# Mutating a minibinder against UPF0102 protein DRR11_12605

The target was UPF0102 protein DRR11_12605, from Gammaproteobacteria.

Target sequence: MAGNATRQLARRRGHKAELEALKYLKANGLTPVARNFRCRFGEVDHIMCDGNCLVFVEVRYRASSRFVSAAASVDRHKQRKLVQTAASFLSQHAEYRNHNVRFDVLAFDKAPDRQCELQWIKDAFRP

Starting binder: QSFREFLQAAAEYVEFLRRNGGANAAALDADDDDDDDDDDDDDDDADFDVLLRRMSAFIDDWFARNQ

Predicted complex (target, then binder):
């Protein structure tokens, strides 16, 4: 059962979740700034503006609620990569230097019945 | 506010490395003309590793202070 088709489906669900996250964030009043920003330090799925706050959003799939509770506290490796990526973005975009900065996680539940449970964890980690 | 100030300092540190790093500065800039020689899979990894370690040390020091 674990073959290319299963891996392709997981990849398509990840891409779909990123698009759904964008729609959800826009519906909640956030303005898109960048999508799939990448640098040598890492990557971030979405960069949005919420008023004077620049929001770096990581989109995650989850298989169970127990995994979500562990992932709600983004691990230290991912925190470091996200901070490094944000620093790189800000070094290239001085227009956002006066914004507050925050890191959010949007977690999508991969329920078997296709009912998508979305959890928006604002300010998912604080240094 | 303190997190914003931290990220401003981190961004200034990246900019400082970019200005004063020479080859290391080119390794940080991957989003525009990223087809450049600075992202050649063999050579620039050593320079990027130095920048990564310096940036990681800066960030790790900040996290340690906020425990």
């Amino acid at each position: 059962m674990a073959g290319n088709a299963t891996r392709q489906l997981a990849r398509r669900r990840g891409h779909k979740a990123e698009l759904e996250a964008l729609k959800y964030l826009k519906a909640n009043g956030l303005t898109p700034v960048a999508r799939n920003f990448r640098c040598r330090f890492g990557e971030v799925d979405h960069i949005m503006c919420d008023g004077n706050c620049l929001v770096f959003v990581e989109v995650r799939y989850r298989a169970s609620s127990r995994f979500v509770s562990a992932a709600a506290s983004v691990d230290r490796h991912k925190q470091r990569k996200l901070v490094q990526t944000a620093a790189s973005f800000l070094s290239q975009h001085a227009e956002y230097r006066n914004h507050n900065v925050r890191f959010d996680v949007l977690a999508f539940d991969k329920a078997p019945d296709r009912q998508c449970e979305l959890q928006w964890i604002k300010d998912a980690f604080r240094p | 506010q303190s997190f914003r100030e931290f990220l401003q300092a981190a961004a200034e540190y990246v900019e400082f490395l970019r200005r004063n790093g020479g080859a290391n500065a080119a390794a940080l800039d991957a989003d525009d003309d990223d087809d450049d020689d600075d992202d050649d899979d063999d050579d620039d990894d050593a320079d990027f590793d130095v920048l990564l370690r310096r940036m990681s040390a800066f960030i790790d020091d900040w996290f340690a202070r906020n425990q």

All structures and changes in binding came from computation on predicted interfaces, and none was measured.

## The first helix and the long loop

The first candidate, F6A+A30W+Q67A, altered the binder's helix 1, long loop and last residue. The starting design had no reliable placement on the target, so the old residues had no assignable contacts. The candidate scored below this baseline. It could not be placed reliably either, leaving the loss unexplained.

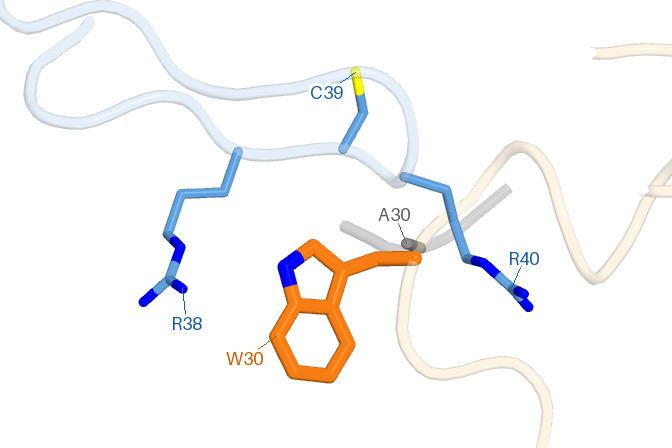
A30W near target R38, C39 and R40, with the old side chain gray, the new one orange and target residues blue. Throughout, dashed lines are the polar contacts of just the one model drawn; a bond that most other predictions lack is treated as absent in the text.

A11V enlarged a helix 1 alanine in the same unplaced baseline. It gave a predicted gain and was kept. The binder now had a defined pose, with V11 against target A87, L90, S91 and R97. Valine's two extra methyl groups probably filled space on this partly nonpolar patch that alanine left open.

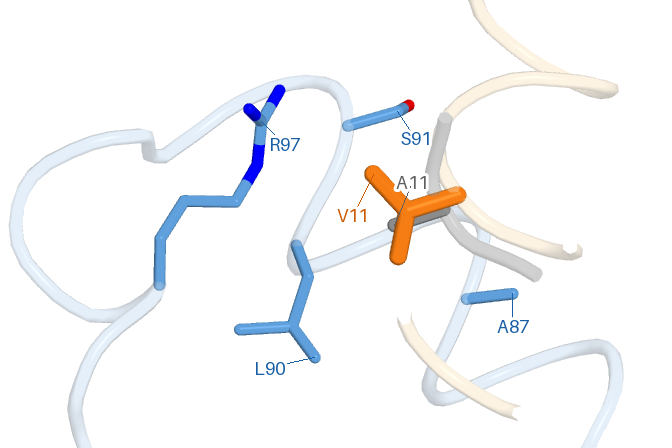
A11V beside target A87, L90, S91 and R97.

L28V+A30V changed two residues whose backbones hydrogen-bonded to that of target R40; L28, in helix 2, also rested on target F41. The predicted loss was large, and the pose became uncertain again. Valine branches close to the backbone and may have disturbed that pairing or fallen short of F41, though neither mutation was tested alone.

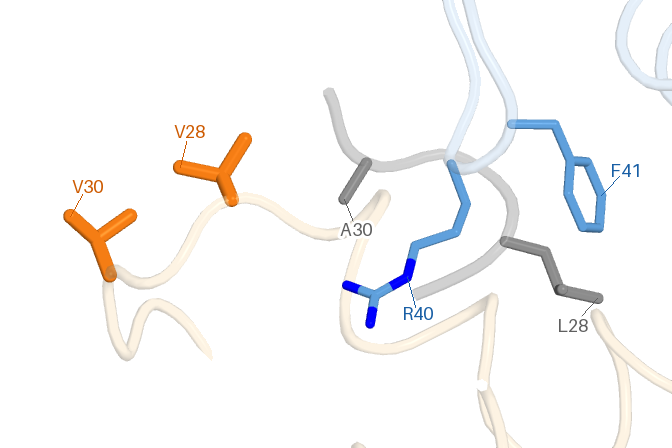
L28V+A30V laid onto the baseline pose, with target R40 and F41.

## Around target F41 and the neighbouring helix

D49K+M55F lay in helix 3, where D49 grazed target R40 and M55 touched target F41. This was a far better predicted binder and became the baseline. K49 made no lasting contact, while F55 met both F41 and Q84 of the target. Binder V14 also gained target S88, and L7 lost target A87. Packing between aromatic rings was a plausible cause, but the charge reversal on this very acidic binder could have contributed.

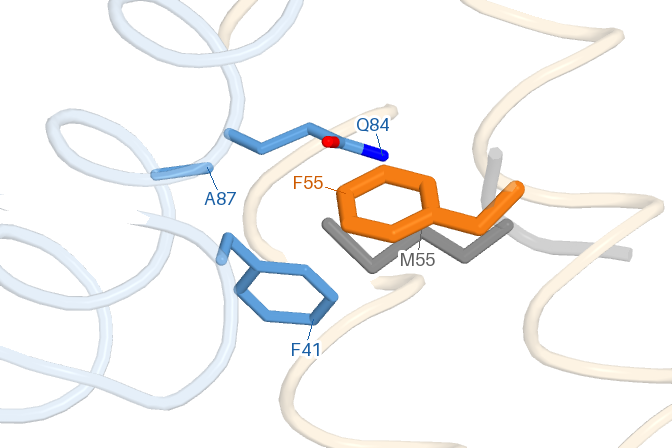
M55F with target F41, Q84 and A87.

V14M+D29S replaced a valine lying against target A87, S88 and S91, and an aspartate hydrogen-bonded to target Q92. The score hardly moved, so the baseline stayed. M14 reached target F41 in place of S91, and S29 had no stable partner. Binder E15 bonded to target S91 and D45 paired with target R40, but L28 lost its backbone bond and F63 left target V83. These changes may have cancelled out.

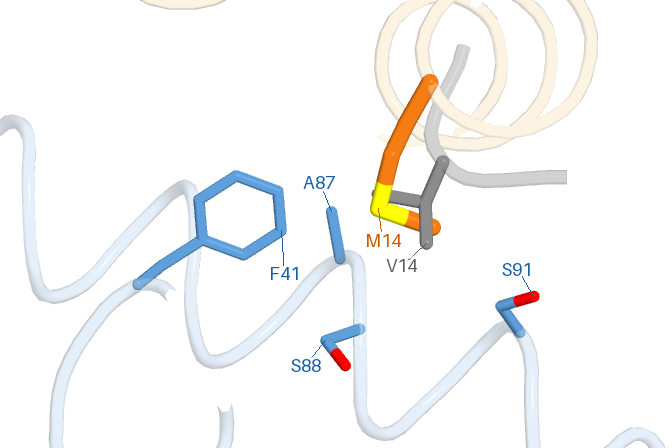
V14M among target F41, A87, S88 and S91.

In V11A+A30R, the old valine touched target A87, L90 and S91, and the old alanine brushed target R38, C39 and R40. The modelled interaction got weaker. A11 kept the same neighbours, presumably with looser packing, consistent with the earlier single mutation. R30 brought a positive charge near target R40, although its share of the loss was unclear.

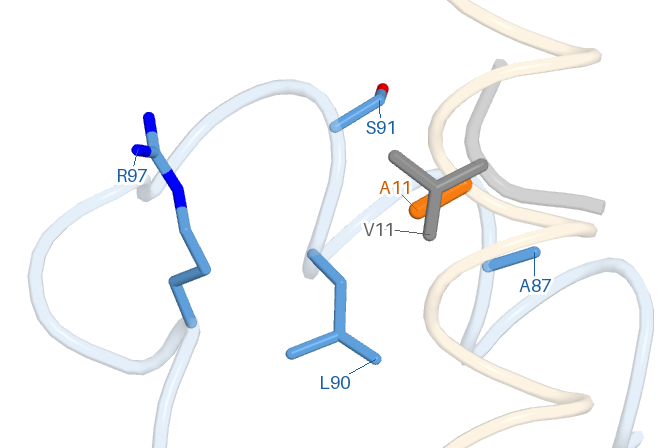
V11A facing target A87, L90, S91 and R97.

L7E+L28F+F48K involved all three binder helices. L7 had rested on target L90 and V101, L28 had held target R40 and F41, and F48 had skimmed R40. The candidate scored far below the baseline and had no dependable pose. Forcing glutamate against nonpolar side chains was a likely cost, but a bulky ring at 28 or a lysine near target R40 might also have hurt.

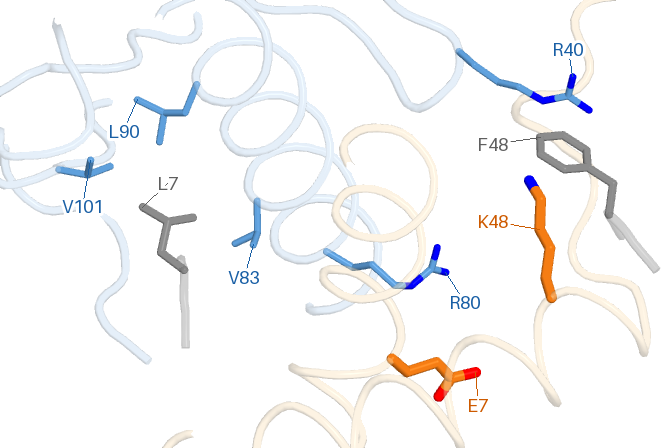
L7E and F48K laid onto the baseline pose, with target R40, R80, V83, L90 and V101.

F48Y added a hydroxyl to the ring that only just reached target R40. Predicted binding was essentially unchanged, and the mutation was dropped. Y48 made no persistent contact, while binder L52 picked up R40, suggesting that position 48 was peripheral.

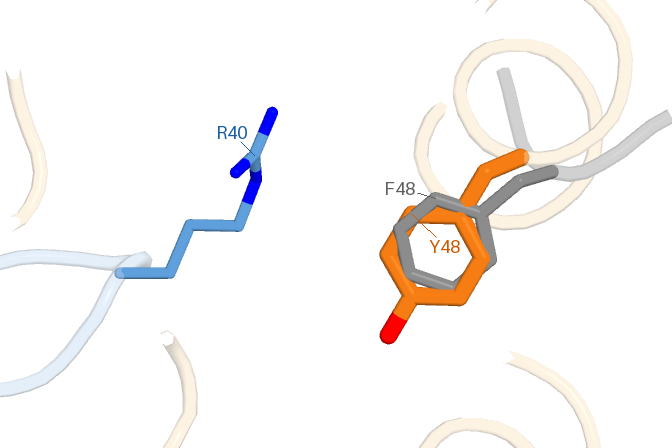
F48Y near target R40.

R18H+A30D exchanged an arginine hydrogen-bonded to target S91 and the alanine that lightly touched target R38, C39 and R40. It was inferior by the score. Neither new residue held a contact. Binder L28 lost its backbone bond and its packing on target F41, and D29 lost target Q92, although V14 gained F41 and F48 gained R40. Histidine was probably too short to reach S91, and either mutation could have shifted helix 2.

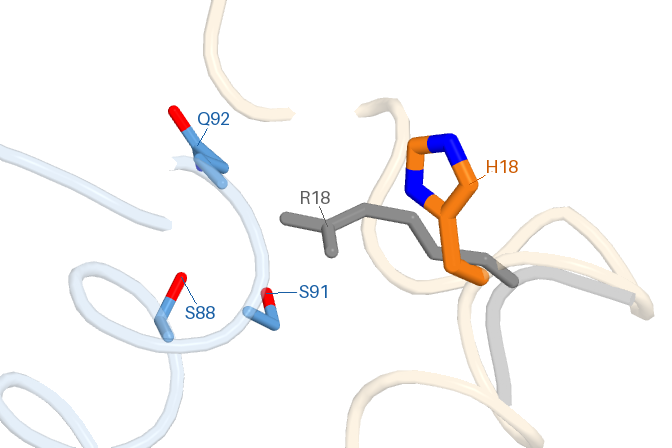
R18H with target S88, S91 and Q92.

V11I+D36V changed the valine on target A87, L90 and S91, along with a loop aspartate that had no regular partner. The candidate scored about level with the baseline and was set aside. I11 kept those contacts and added target R97, while V36 stayed unengaged. The patch seemed to accept a larger branched side chain without rewarding it.

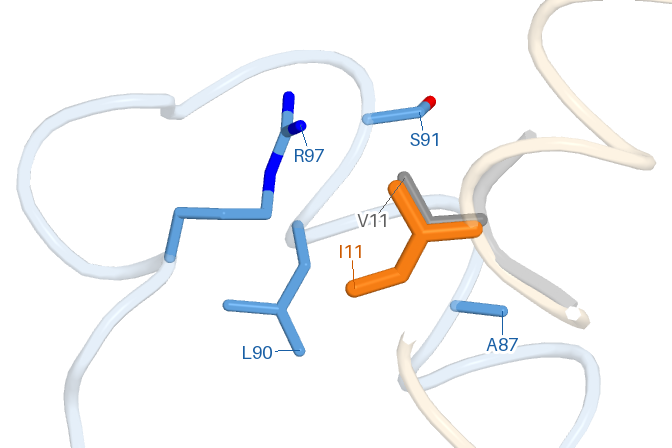
V11I against target A87, L90, S91 and R97.

## The target loop from R38 to F41

Before E15D+D31P+D32A, binder E15 only grazed target S91, D31 formed a salt bridge with target R38, and D32 had no consistent contact. A predicted gain followed, and all three mutations were carried forward. D15 hydrogen-bonded to S91, P31 lay against R38, and A32 against target R40. Binder A30 regained its backbone bond to R40, and F63 reached target R80. Proline may have steadied the loop enough to outweigh the lost salt bridge, but the three effects could not be separated.

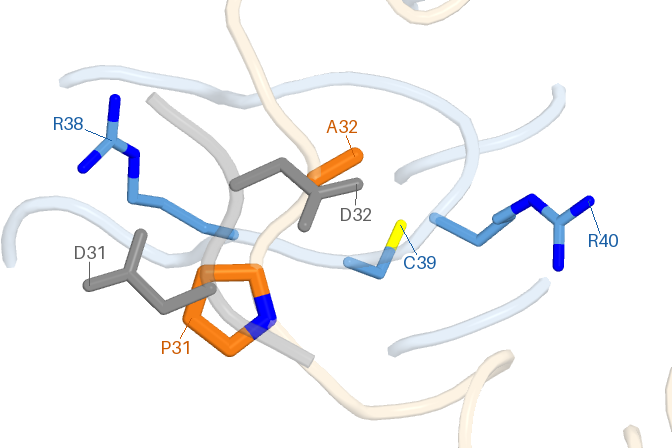
D31P and D32A alongside target R38, C39 and R40.

L52I+F55M altered two helix 3 residues that sat on target F41, with F55 also touching target Q84. The result was a poorer predicted binder. I52 scarcely reached target R40 and F41, and M55 kept F41 but lost Q84. In helix 1, F3 replaced F6 on target V83 and L7 regained target A87. Thinner packing around F41 was the likely reason, in line with the earlier candidate that introduced F55.

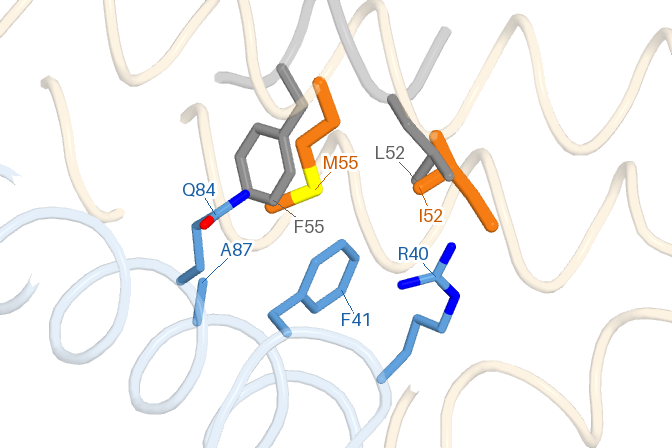
L52I+F55M with target R40, F41, Q84 and A87.

A30R+S56L replaced the alanine backbone-bonded to target R40 and a serine that touched target R80 and hydrogen-bonded to target Q84. The modelled interaction got stronger, making this the baseline. R30 preserved the backbone bond, and L56 joined the cluster on target F41. Binder L52 gained R40, L7 gained target A87, and F3 took over from F6 on target V83, while V14 lost target S88 and I59 lost R80. Fuller burial of F41 may have repaid the lost hydrogen bond, though S56L was never tested alone.

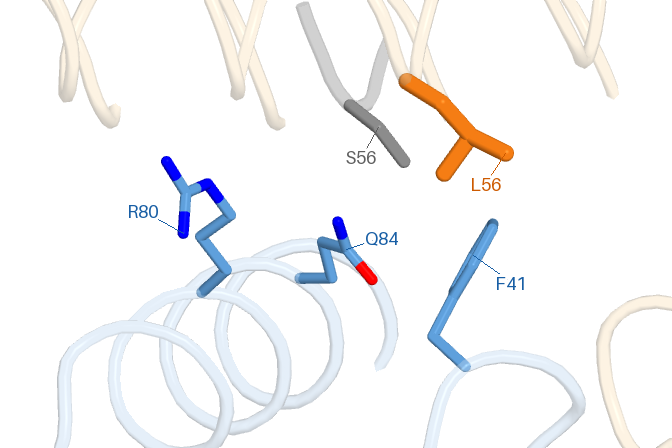
S56L with target F41, R80 and Q84.

## The third helix and the acidic stretch

I59V trimmed a methyl group from a residue resting on target Q84. There was no clear predicted gain or loss, and isoleucine stayed. V59 still touched Q84, so the methyl appeared dispensable. Binder D15 lost its hydrogen bond to target S91 at no evident cost.

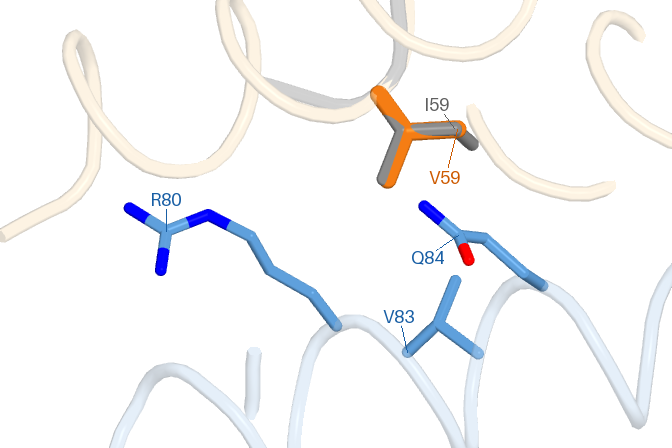
I59V near target R80, V83 and Q84.

D36E+V50R changed a loop residue and a helix 3 residue, neither in sustained contact with the target. It roughly tied with the baseline and was not adopted. E36 and R50 were equally unengaged, probably because both faced solvent.

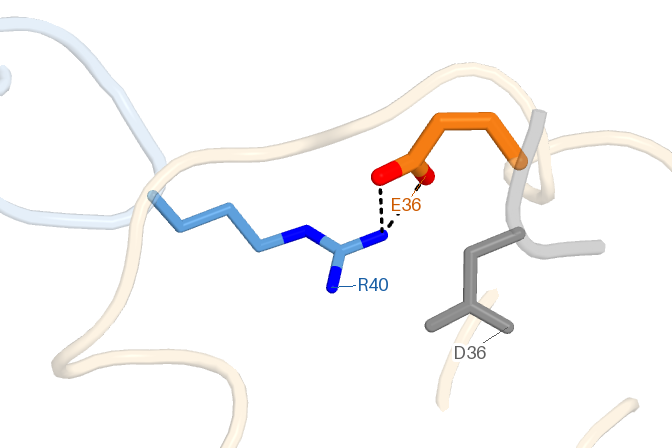
D36E and target R40, with the old binder laid onto the new pose.

D42S+I59V changed a loop aspartate with no fixed partner and, again, the isoleucine on target Q84. Predicted binding stayed about the same, and the baseline was retained. S42 found no partner, V59 kept Q84, and binder D15 again lost its bond to target S91. The match with I59V alone suggested that D42S mattered little.

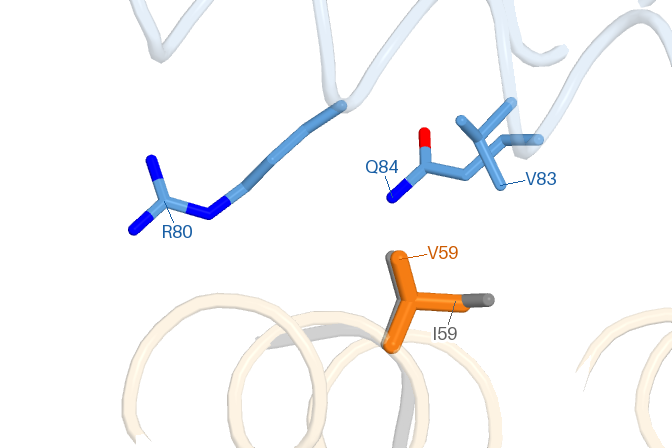
I59V beside target R80, V83 and Q84.

## The whole interface

The best design carried A11V+E15D+A30R+D31P+D32A+D49K+M55F+S56L. It scored far above the start and had a confidently predicted interface.

Final binder: QSFREFLQAAVEYVDFLRRNGGANAAALDRPADDDDDDDDDDDDDADFKVLLRRFLAFIDDWFARNQ

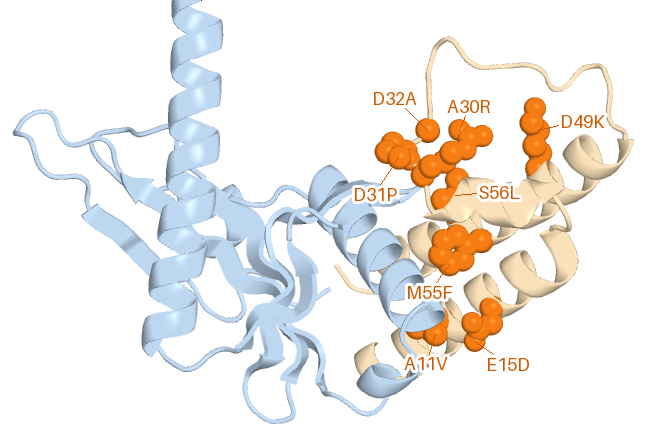
The final complex, with the target pale blue, the binder pale orange and side chains that differ from the start as orange spheres.

The predictions favored a nonpolar face on binder helix 1: F3 on target V83, F103 and P127, leucine at 7, and valine or isoleucine at 11 against target A87 and L90. Polar residues bordered it, with binder D15 and R18 bonding to target S91, D15 pairing with target R97, and R4 bonding to target N98, H99 and N100.

They also favored surrounding target F41 with leucines at binder 28, 52 and 56 and phenylalanine at 55. Next to these, positions 28 and 30 paired with the backbone of target R40, and P31 rested on target R38. Further along helix 3, D60 formed a salt bridge with target R80, and aromatic W62 and F63 covered target P127, though these three were never varied.

Predicted losses accompanied alanine at 11, a charge at 7, histidine at 18, replacement of L28, and reduced packing at 52 and 55. Only position 11 was isolated among these, so the other warnings rested on combined mutations. The changes tried at binder 36, 42 and 50, which lacked target contacts, offered no predicted benefit.